# Designing a nanobody against ribosomal protein L7/L12

An arginine, flanked by two lysines on a short strand, marked the chosen site on 50S ribosomal protein L7/L12 from Oscillatoriales. The binder was a 119-residue nanobody (VHH).

Target sequence: MDISQIQLRQDEQIARLEKKFDLLLKELGVEKEIRAKTEYEVILELVPADKKIAVLKAVRLLTDMGLKEAKDLVESTPAVIKRKVSGYEAEKIATKLRNAGATVSIH

Starting binder: QVQLAETGGGLVQPGGARTLSCAASESVTKFPFLGWYRQAPGKPRELVAEIDYGGSAVYGDSLKGRFTISRDNAANTVNLQMNNLAPEDTALYYCNAFQNKKGKEYEYWGQGTQVTVSS

Here is the predicted structure of the unmutated complex.
Amino acid sequence: MDISQIQLRQDEQIARLEKKFDLLLKELGVEKEIRAKTEYEVILELVPADKKIAVLKAVRLLTDMGLKEAKDLVESTPAVIKRKVSGYEAEKIATKLRNAGATVSIH
Amino acid sequence: QVQLAETGGGLVQPGGARTLSCAASESVTKFPFLGWYRQAPGKPRELVAEIDYGGSAVYGDSLKGRFTISRDNAANTVNLQMNNLAPEDTALYYCNAFQNKKGKEYEYWGQGTQVTVSS
């Protein structure tokens, strides 16, 4: 067994221990700190006039809101699109909206 | 000014159920987020549930599975179904609505309705 294979086995053991440690932290009540990381907001800052339809479509797909509600939201910028999401989810949403042509921030 | 009115509070036995309702002075379709919060004596206000336009909901940690938020656009209400109530659920329950308006964020709160769980 070479050093690369020893390192791979150690990485697997570390991953198992990390899972057990995360579970223990949850049981000890540390999960409030982890939950604070799911309090992000995604803010639609600006929608260029020539991108409005593309951004509207993206908003509807991301939120499942109706057409009227989505139009009202897009026309109320700066506007909160999602809140109480993880940083990963926030970045995913922001990327889809930016690809549609919007200016987006995460707070 | 948006006004929110909670109903459905009161005294309930442990293990019991109760539905809270919140009526809004404007159409609930104007609010991207509608929710319920609660505050027990000596504790900070905490999220119970929040529902978005699409019906997607988030819940406070220990409340998922026992509590269900729903939006009723026809009745113009946001409702909280509470099941299997315990003394630790005793609190003042507040309705909350969020609105984006002319580039600004607005949060509206009701006066609260008391739920008391005791044997």

Residues are numbered sequentially along each chain, without an antibody numbering scheme. All structures and binding effects described here were predicted, and none was measured.

In the starting model, the binder's acidic E50, D52 and E107 faced the target's basic K82, R83 and K84, while binder F33 and F98 covered target V80 and R83. Each variant carried two mutations and was compared with the working design, the best obtained up to that point.

## 1. Y53→V and N100→S

Binder Y53, in CDR2, rested against target M65 and E69. N100, in CDR3, touched target A79 and hydrogen-bonded to the V80 backbone. With valine and serine in their places, predicted affinity fell, and the starting binder remained the working design.

V53 kept the tyrosine's partners. S100 touched V80 without the hydrogen bond, and binder E50 lost its salt bridge to target K84. Serine may have been too short to reach the backbone.

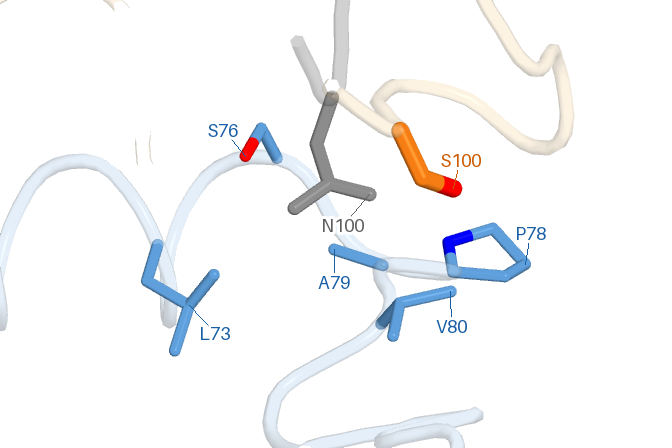
N100→S near target A79 and V80, with the old side chain gray, the new one orange and target residues blue. The close-ups each come from a single predicted structure, whose polar contacts are dashed; the text follows the consensus of the predictions, so the two can differ.

## 2. N100→Q and E105→R

Binder N100 bonded to the target's V80 backbone, while E105, also in CDR3, touched V80 but lay near the like-charged target E41. These mutations made the modelled binder bind better, and it became the working design.

Q100 kept the hydrogen bond and lay against both A79 and V80, and R105 formed a salt bridge with E41. Turning repulsion into attraction plausibly helped, as may the longer amide. Together they apparently outweighed losses in the framework, including binder Y37's hydrogen bond to target K84.

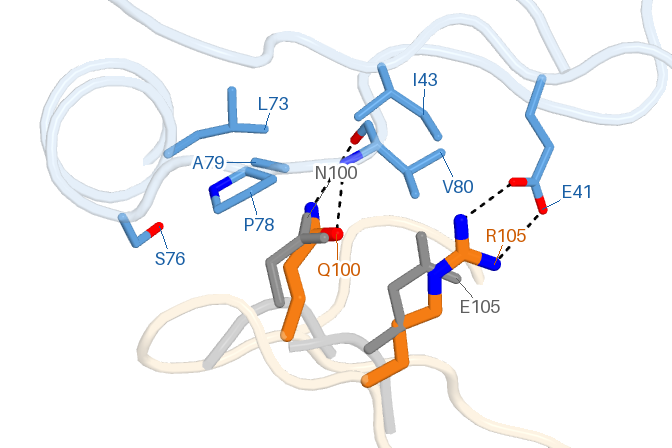
N100→Q and E105→R beside target E41, A79 and V80.

## 3. F33→V and D52→A

Binder F33, in CDR1, spanned target V80, K82 and R83, and D52, in CDR2, formed a salt bridge with K82. The variant was a looser predicted binder than the working design and was discarded.

The nanobody settled into a different pose, with V33 against target K20 and L24, and A52 against L23 and E27. Removing a ring and a charge together probably left too little to hold the original site.

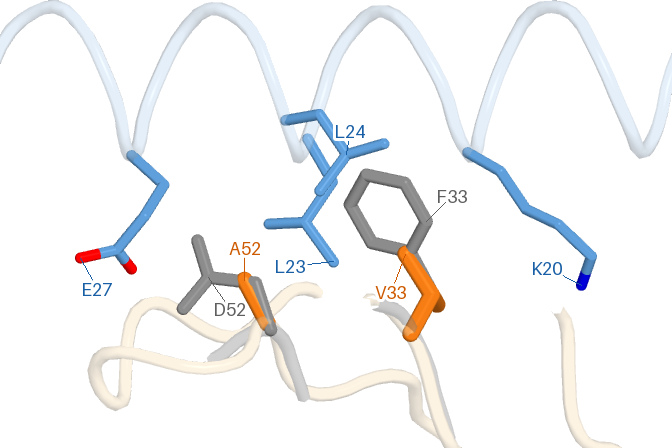
F33→V and D52→A near target K20, L23, L24 and E27, with the old binder laid onto the new pose.

## 4. Y53→M and F98→D

Binder Y53 now touched target M65, and F98, in CDR3, covered V80 and R83. The computed outcome was a loss, so neither mutation was kept.

M53 reached M65 and E69. D98 formed a salt bridge with R83 but gave up V80. Meanwhile, binder E107 lost its own bridge to R83, and binder R105 came close to that positive charge. The variant seemed to sacrifice nonpolar contact merely to exchange one ion pair for another.

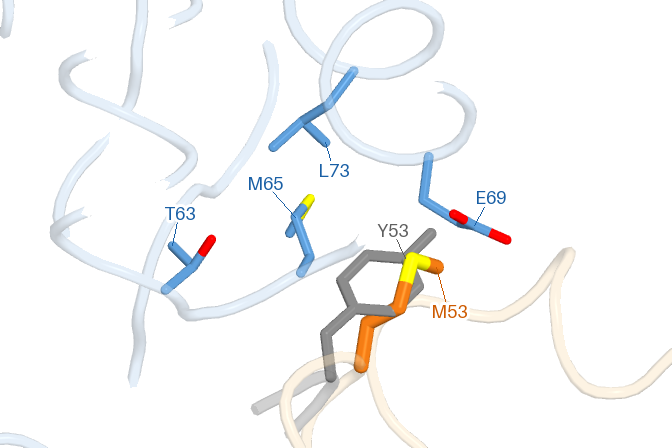
Y53→M beside target M65 and E69.

## 5. P32→N and Q99→L

Neither binder P32, in CDR1, nor Q99, in CDR3, had steady contact with the target. When both mutations went in, predicted affinity rose, and both were carried forward.

N32 only grazed target L73 and V80, and L99 still lacked a steady partner. Further along CDR3, however, Q100 gained contact with target P78, and K102 met target S76 backbone to backbone. The binder lost G54's hydrogen bond to target T63 and E107's bridge to R83. The benefit was probably indirect, through a reseating of CDR3.

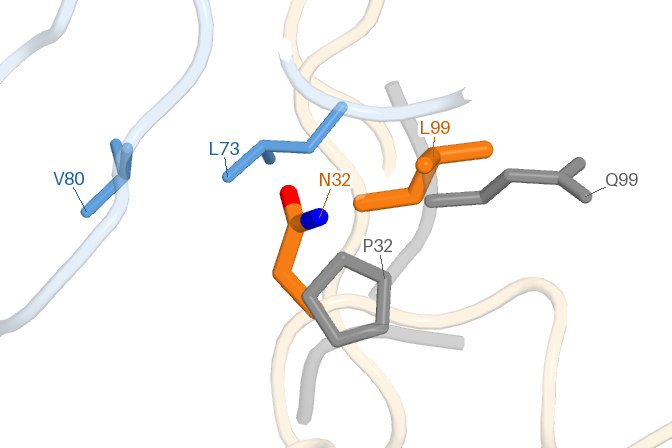
P32→N and Q99→L with target L73 and V80.

## 6. G103→E and R105→I

Binder G103, in CDR3, made a backbone hydrogen bond with target P78, and R105 paired with E41. The mutations made predicted binding much worse and were dropped.

No reliable pose emerged. Isoleucine could not have kept the salt bridge, and glutamate may have crowded a position suited to glycine.

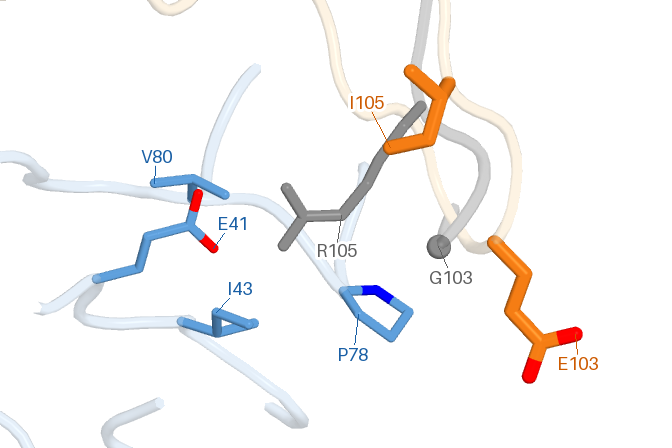
G103→E and R105→I near target E41 and P78, with the variant overlaid on the earlier pose.

## 7. D52→Y and K102→T

Binder D52 paired with target K82, while K102 made backbone hydrogen bonds with S76 and P78. This variant was predicted to bind far more loosely than the working design, which stood.

Its placement was uncertain. Tyrosine removed the charge facing K82, and the branched threonine might have disturbed the CDR3 backbone.

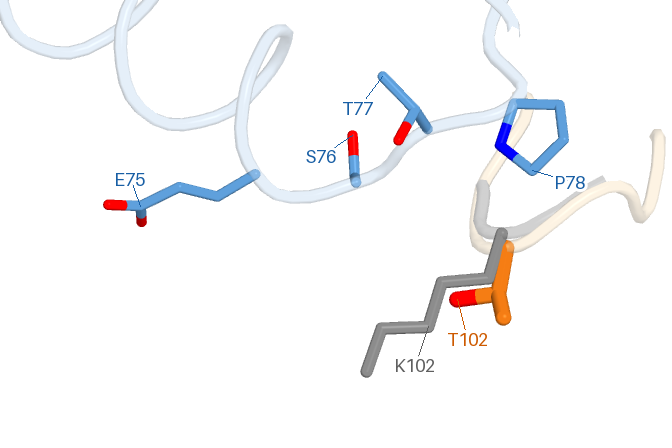
K102→T near target S76 and P78, with the variant overlaid on the earlier pose.

## 8. F33→Y and E50→I

Binder F33 lay across target V80, K82 and R83, and E50, in CDR2, formed salt bridges with R83 and K84. The predicted result was a large loss, and the variant was set aside.

The model found no dependable arrangement. Depriving the basic strand of an acidic partner was a likely cause, although the added hydroxyl could also have interfered.

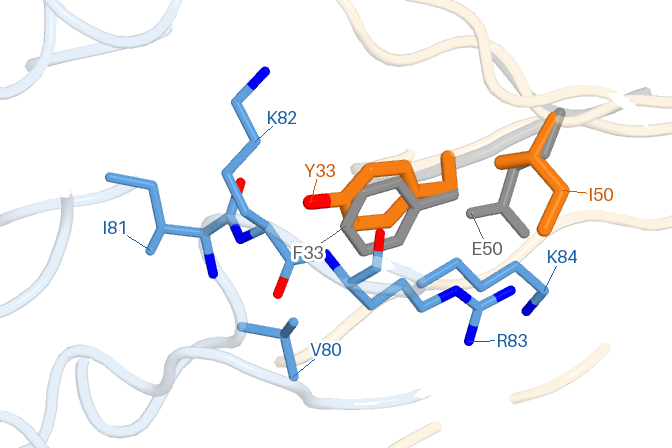
F33→Y and E50→I near target V80, R83 and K84, with the variant overlaid on the earlier pose.

## 9. D52→F and G54→F

Binder D52 countered target K82, and its CDR2 neighbor G54 brushed T63, D64 and M65. With phenylalanine at both positions, predicted affinity fell steeply, and the working design stayed.

The variant could not be placed with confidence. The rings removed an ion pair and probably demanded more room than this loop had.

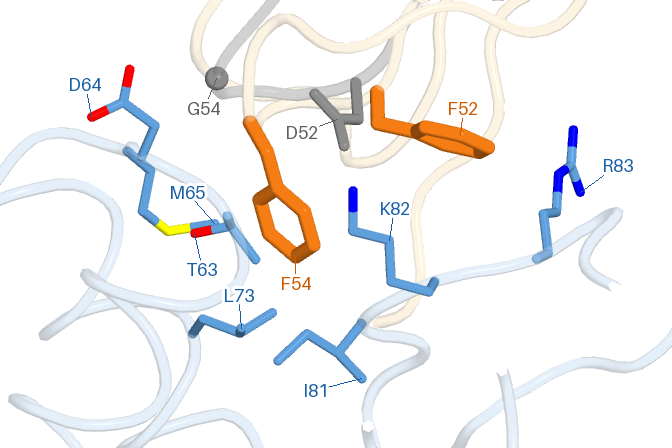
D52→F and G54→F near target T63, M65 and K82, with the variant overlaid on the earlier pose.

## 10. T29→V and R105→I

Binder T29, in CDR1, lightly touched target E69, and R105 bridged to E41. The changes made the binder far worse by prediction and were not retained.

No convincing pose was found. R105→I had now fared badly alongside different mutations, which pointed toward the lost arginine without isolating its effect.

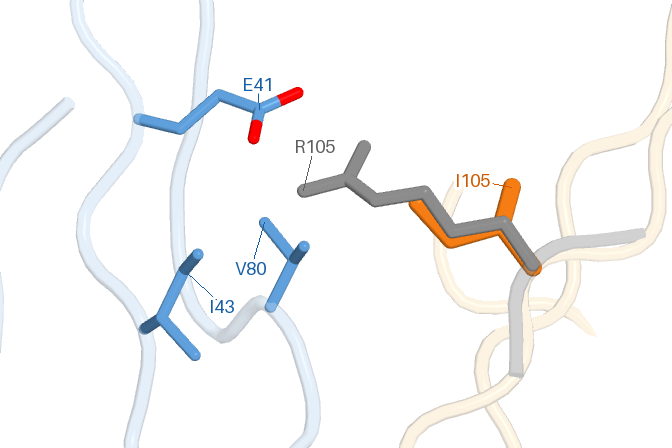
R105→I near target E41 and I43, with the variant overlaid on the earlier pose.

## 11. Q100→F and K101→F

Binder Q100 lay along target P78, A79 and V80, hydrogen-bonding to the V80 backbone. K101 skimmed S76 and P78. The resulting binder was expected to be much looser than the working design and was rejected.

F100 touched the same residues without the hydrogen bond, F101 leaned on S76, and binder F98 lost contact with V80. Nonpolar bulk appeared to be a poor substitute for an amide at this strand.

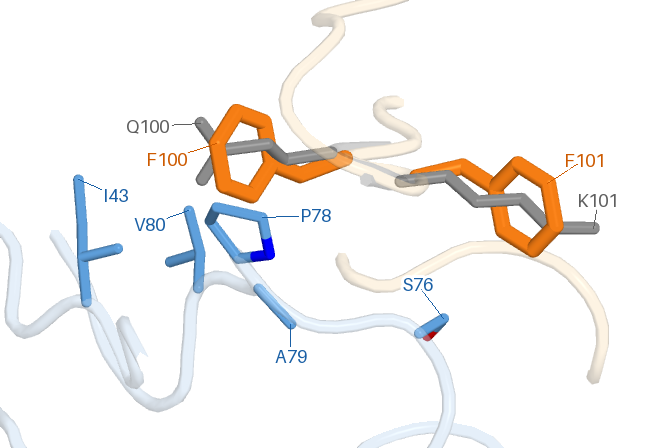
Q100→F and K101→F beside target S76, P78, A79 and V80.

## 12. Y53→V and K101→R

Binder Y53 sat against target M65 and E69, while K101 made only glancing contact with S76 and P78. The computed outcome was a gain, and this variant became the working design.

V53 preserved the tyrosine's contacts, and R101 settled against S76. Because Y53→V had also appeared in the first variant, which lost, valine may simply have been tolerated while the accompanying mutation set the direction. Neither variant tested it alone.

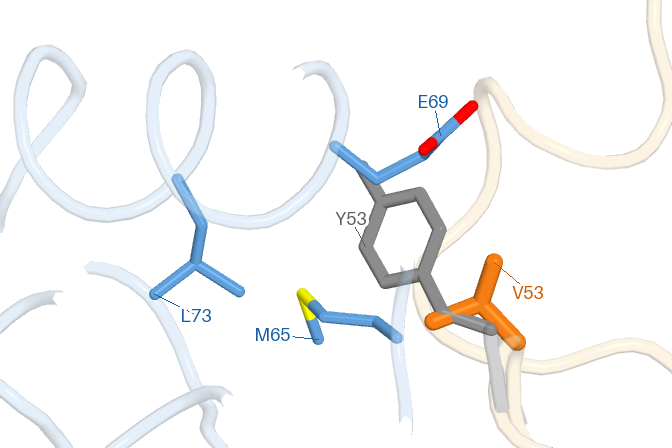
Y53→V beside target M65, E69 and L73.

## 13. V53→P and G103→S

Binder V53 touched target M65 and E69, and G103 bonded to the P78 backbone. Introducing proline and serine sharply lowered predicted affinity, so both were discarded.

The pose was unresolved. Proline restricts the backbone and serine lacks glycine's freedom, so either could have distorted its loop.

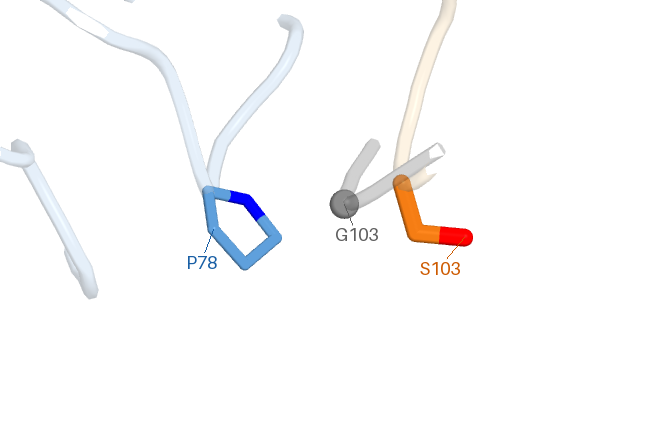
G103→S beside target P78.

## 14. N32→T and S56→N

Binder N32 grazed target L73 and V80, and S56, in CDR2, grazed K82. The mutations made modelled binding worse, leaving the working design unchanged.

T32 remained peripheral, while N56 hydrogen-bonded to target D64 and the T63 backbone. Binder N96 also gained a hydrogen bond to target R83, but E50 lost hold of K84, and T29 left E69. The new bonds may have shifted the binder at the expense of more useful contacts.

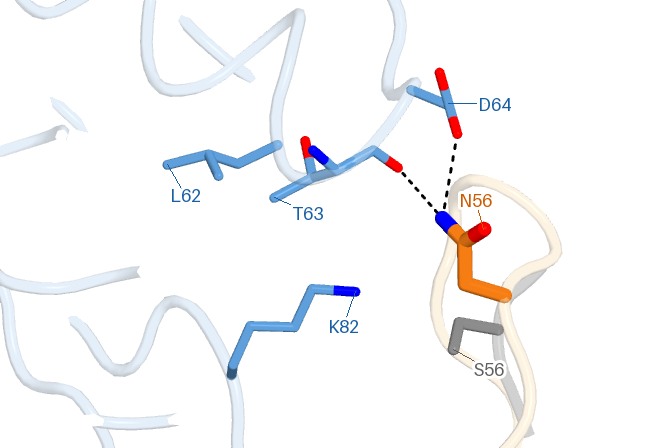
S56→N beside target T63, D64 and K82.

## 15. D52→W and K102→R

Binder D52 paired with target K82, and the K102 backbone held S76 and P78. The variant was a far looser predicted binder than the working design and went no further.

It had no trustworthy pose. Since K102→R preserved charge, suspicion fell mainly on replacing the small acid with a bulky tryptophan.

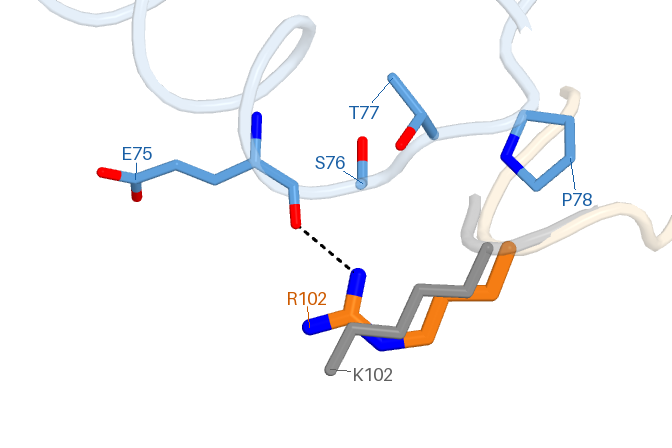
K102→R beside target S76, T77 and P78.

## 16. F33→W and F98→Y

Binder F33 and F98 both covered target V80 and R83, with F33 also reaching K82. The predicted outcome was a heavy loss, and both phenylalanines stayed.

W33 added contact with target I81, but Y98 no longer touched V80. Binder T29, V58 and Q100 also lost contact with target E69, K84 and P78, respectively. The larger side chains probably pried apart a close fit.

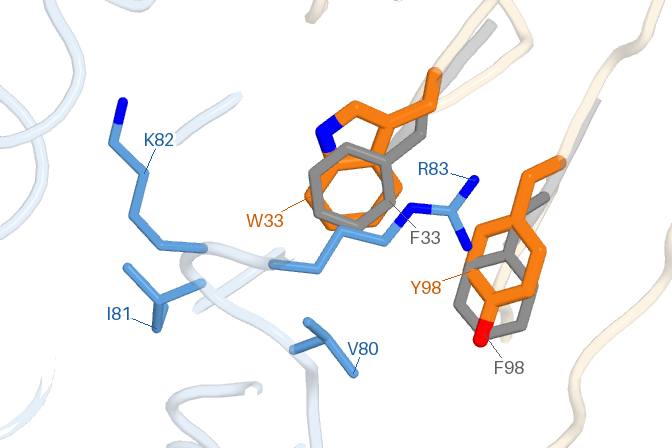
F33→W and F98→Y along target V80, I81, K82 and R83.

## 17. R101→S and G103→I

Binder R101 leaned on target S76, and G103 made its backbone bond to P78. With these mutations, computed affinity fell a long way, and neither was adopted.

No pose could be assigned confidently. Every replacement of G103 had now coincided with that result, suggesting that the loop needed glycine, though each came with another mutation.

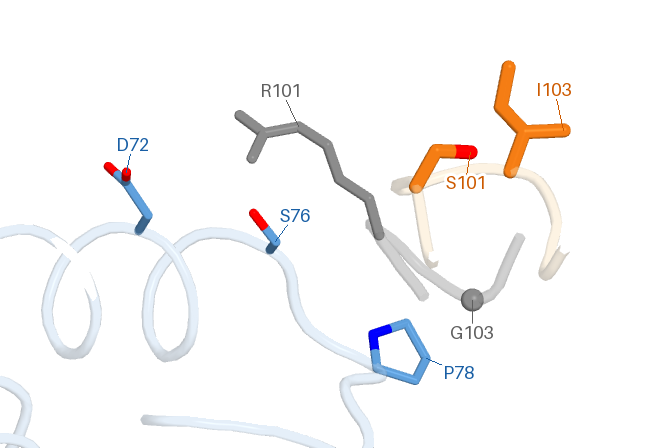
R101→S and G103→I beside target S76 and P78.

## 18. S56→I and Q100→N

Binder S56 lay at the edge of target K82, while Q100 ran along P78, A79 and V80. The mutations made predicted binding much worse and were abandoned.

I56 touched target T63. N100 kept the hydrogen bond to V80 but fell short of P78. As with S56→N, binder E50 lost its bridge to K84 and T29 left E69, hinting that enlarging residue 56 displaced the binder.

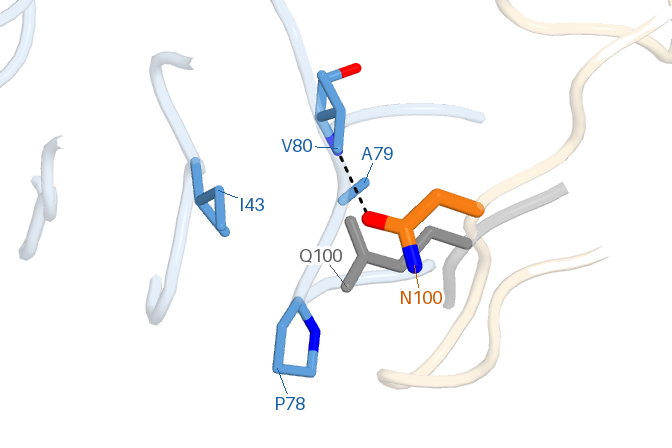
Q100→N beside target P78, A79 and V80.

## 19. G54→E and R105→H

Binder G54 brushed target T63, D64 and M65, and R105 paired with E41. The variant was predicted to be far looser than the working design and was not kept.

Its position on the target was uncertain. Glutamate would have brought negative charge near D64, while histidine, short and mostly neutral, was unlikely to sustain the salt bridge.

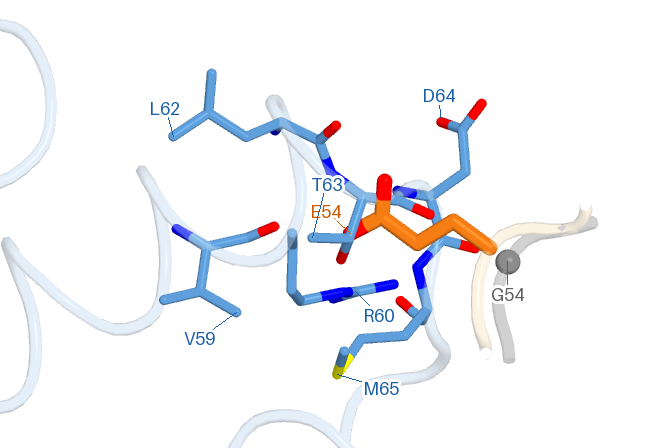
G54→E near target T63, D64 and M65, with the variant overlaid on the earlier pose.

## The final design

The best design was variant 12, carrying P32→N, Y53→V, Q99→L, N100→Q, K101→R and E105→R. Its predicted binding was far better than that of the starting binder, and its interface was modelled with confidence.

Final binder: QVQLAETGGGLVQPGGARTLSCAASESVTKFNFLGWYRQAPGKPRELVAEIDVGGSAVYGDSLKGRFTISRDNAANTVNLQMNNLAPEDTALYYCNAFLQRKGKRYEYWGQGTQVTVSS

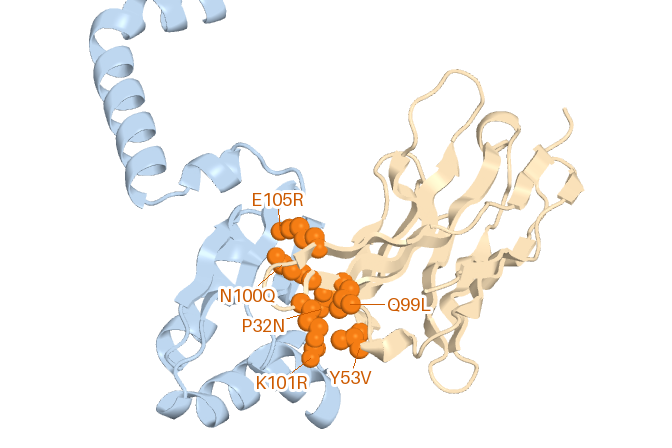
The final complex, with the target pale blue, the binder pale orange and side chains that differ from the start as orange spheres.

The predictions favored complementary charges: binder E50 against target R83 and K84, D52 against K82, and R105 against E41. They favored phenylalanines at binder positions 33 and 98 over target V80 and R83, and glutamine at 100, long enough to touch P78 while bonding to the V80 backbone. Binder R101 rested against target S76, and the backbones of K102 and G103 held the S76–P78 loop. Valine sufficed at binder position 53, against target M65 and E69.

Because mutations came in pairs, individual contributions remained inferences. The predictions nevertheless argued against removing the paired charges, resizing the phenylalanines, replacing the binder's glycines at 54 and 103, or enlarging S56.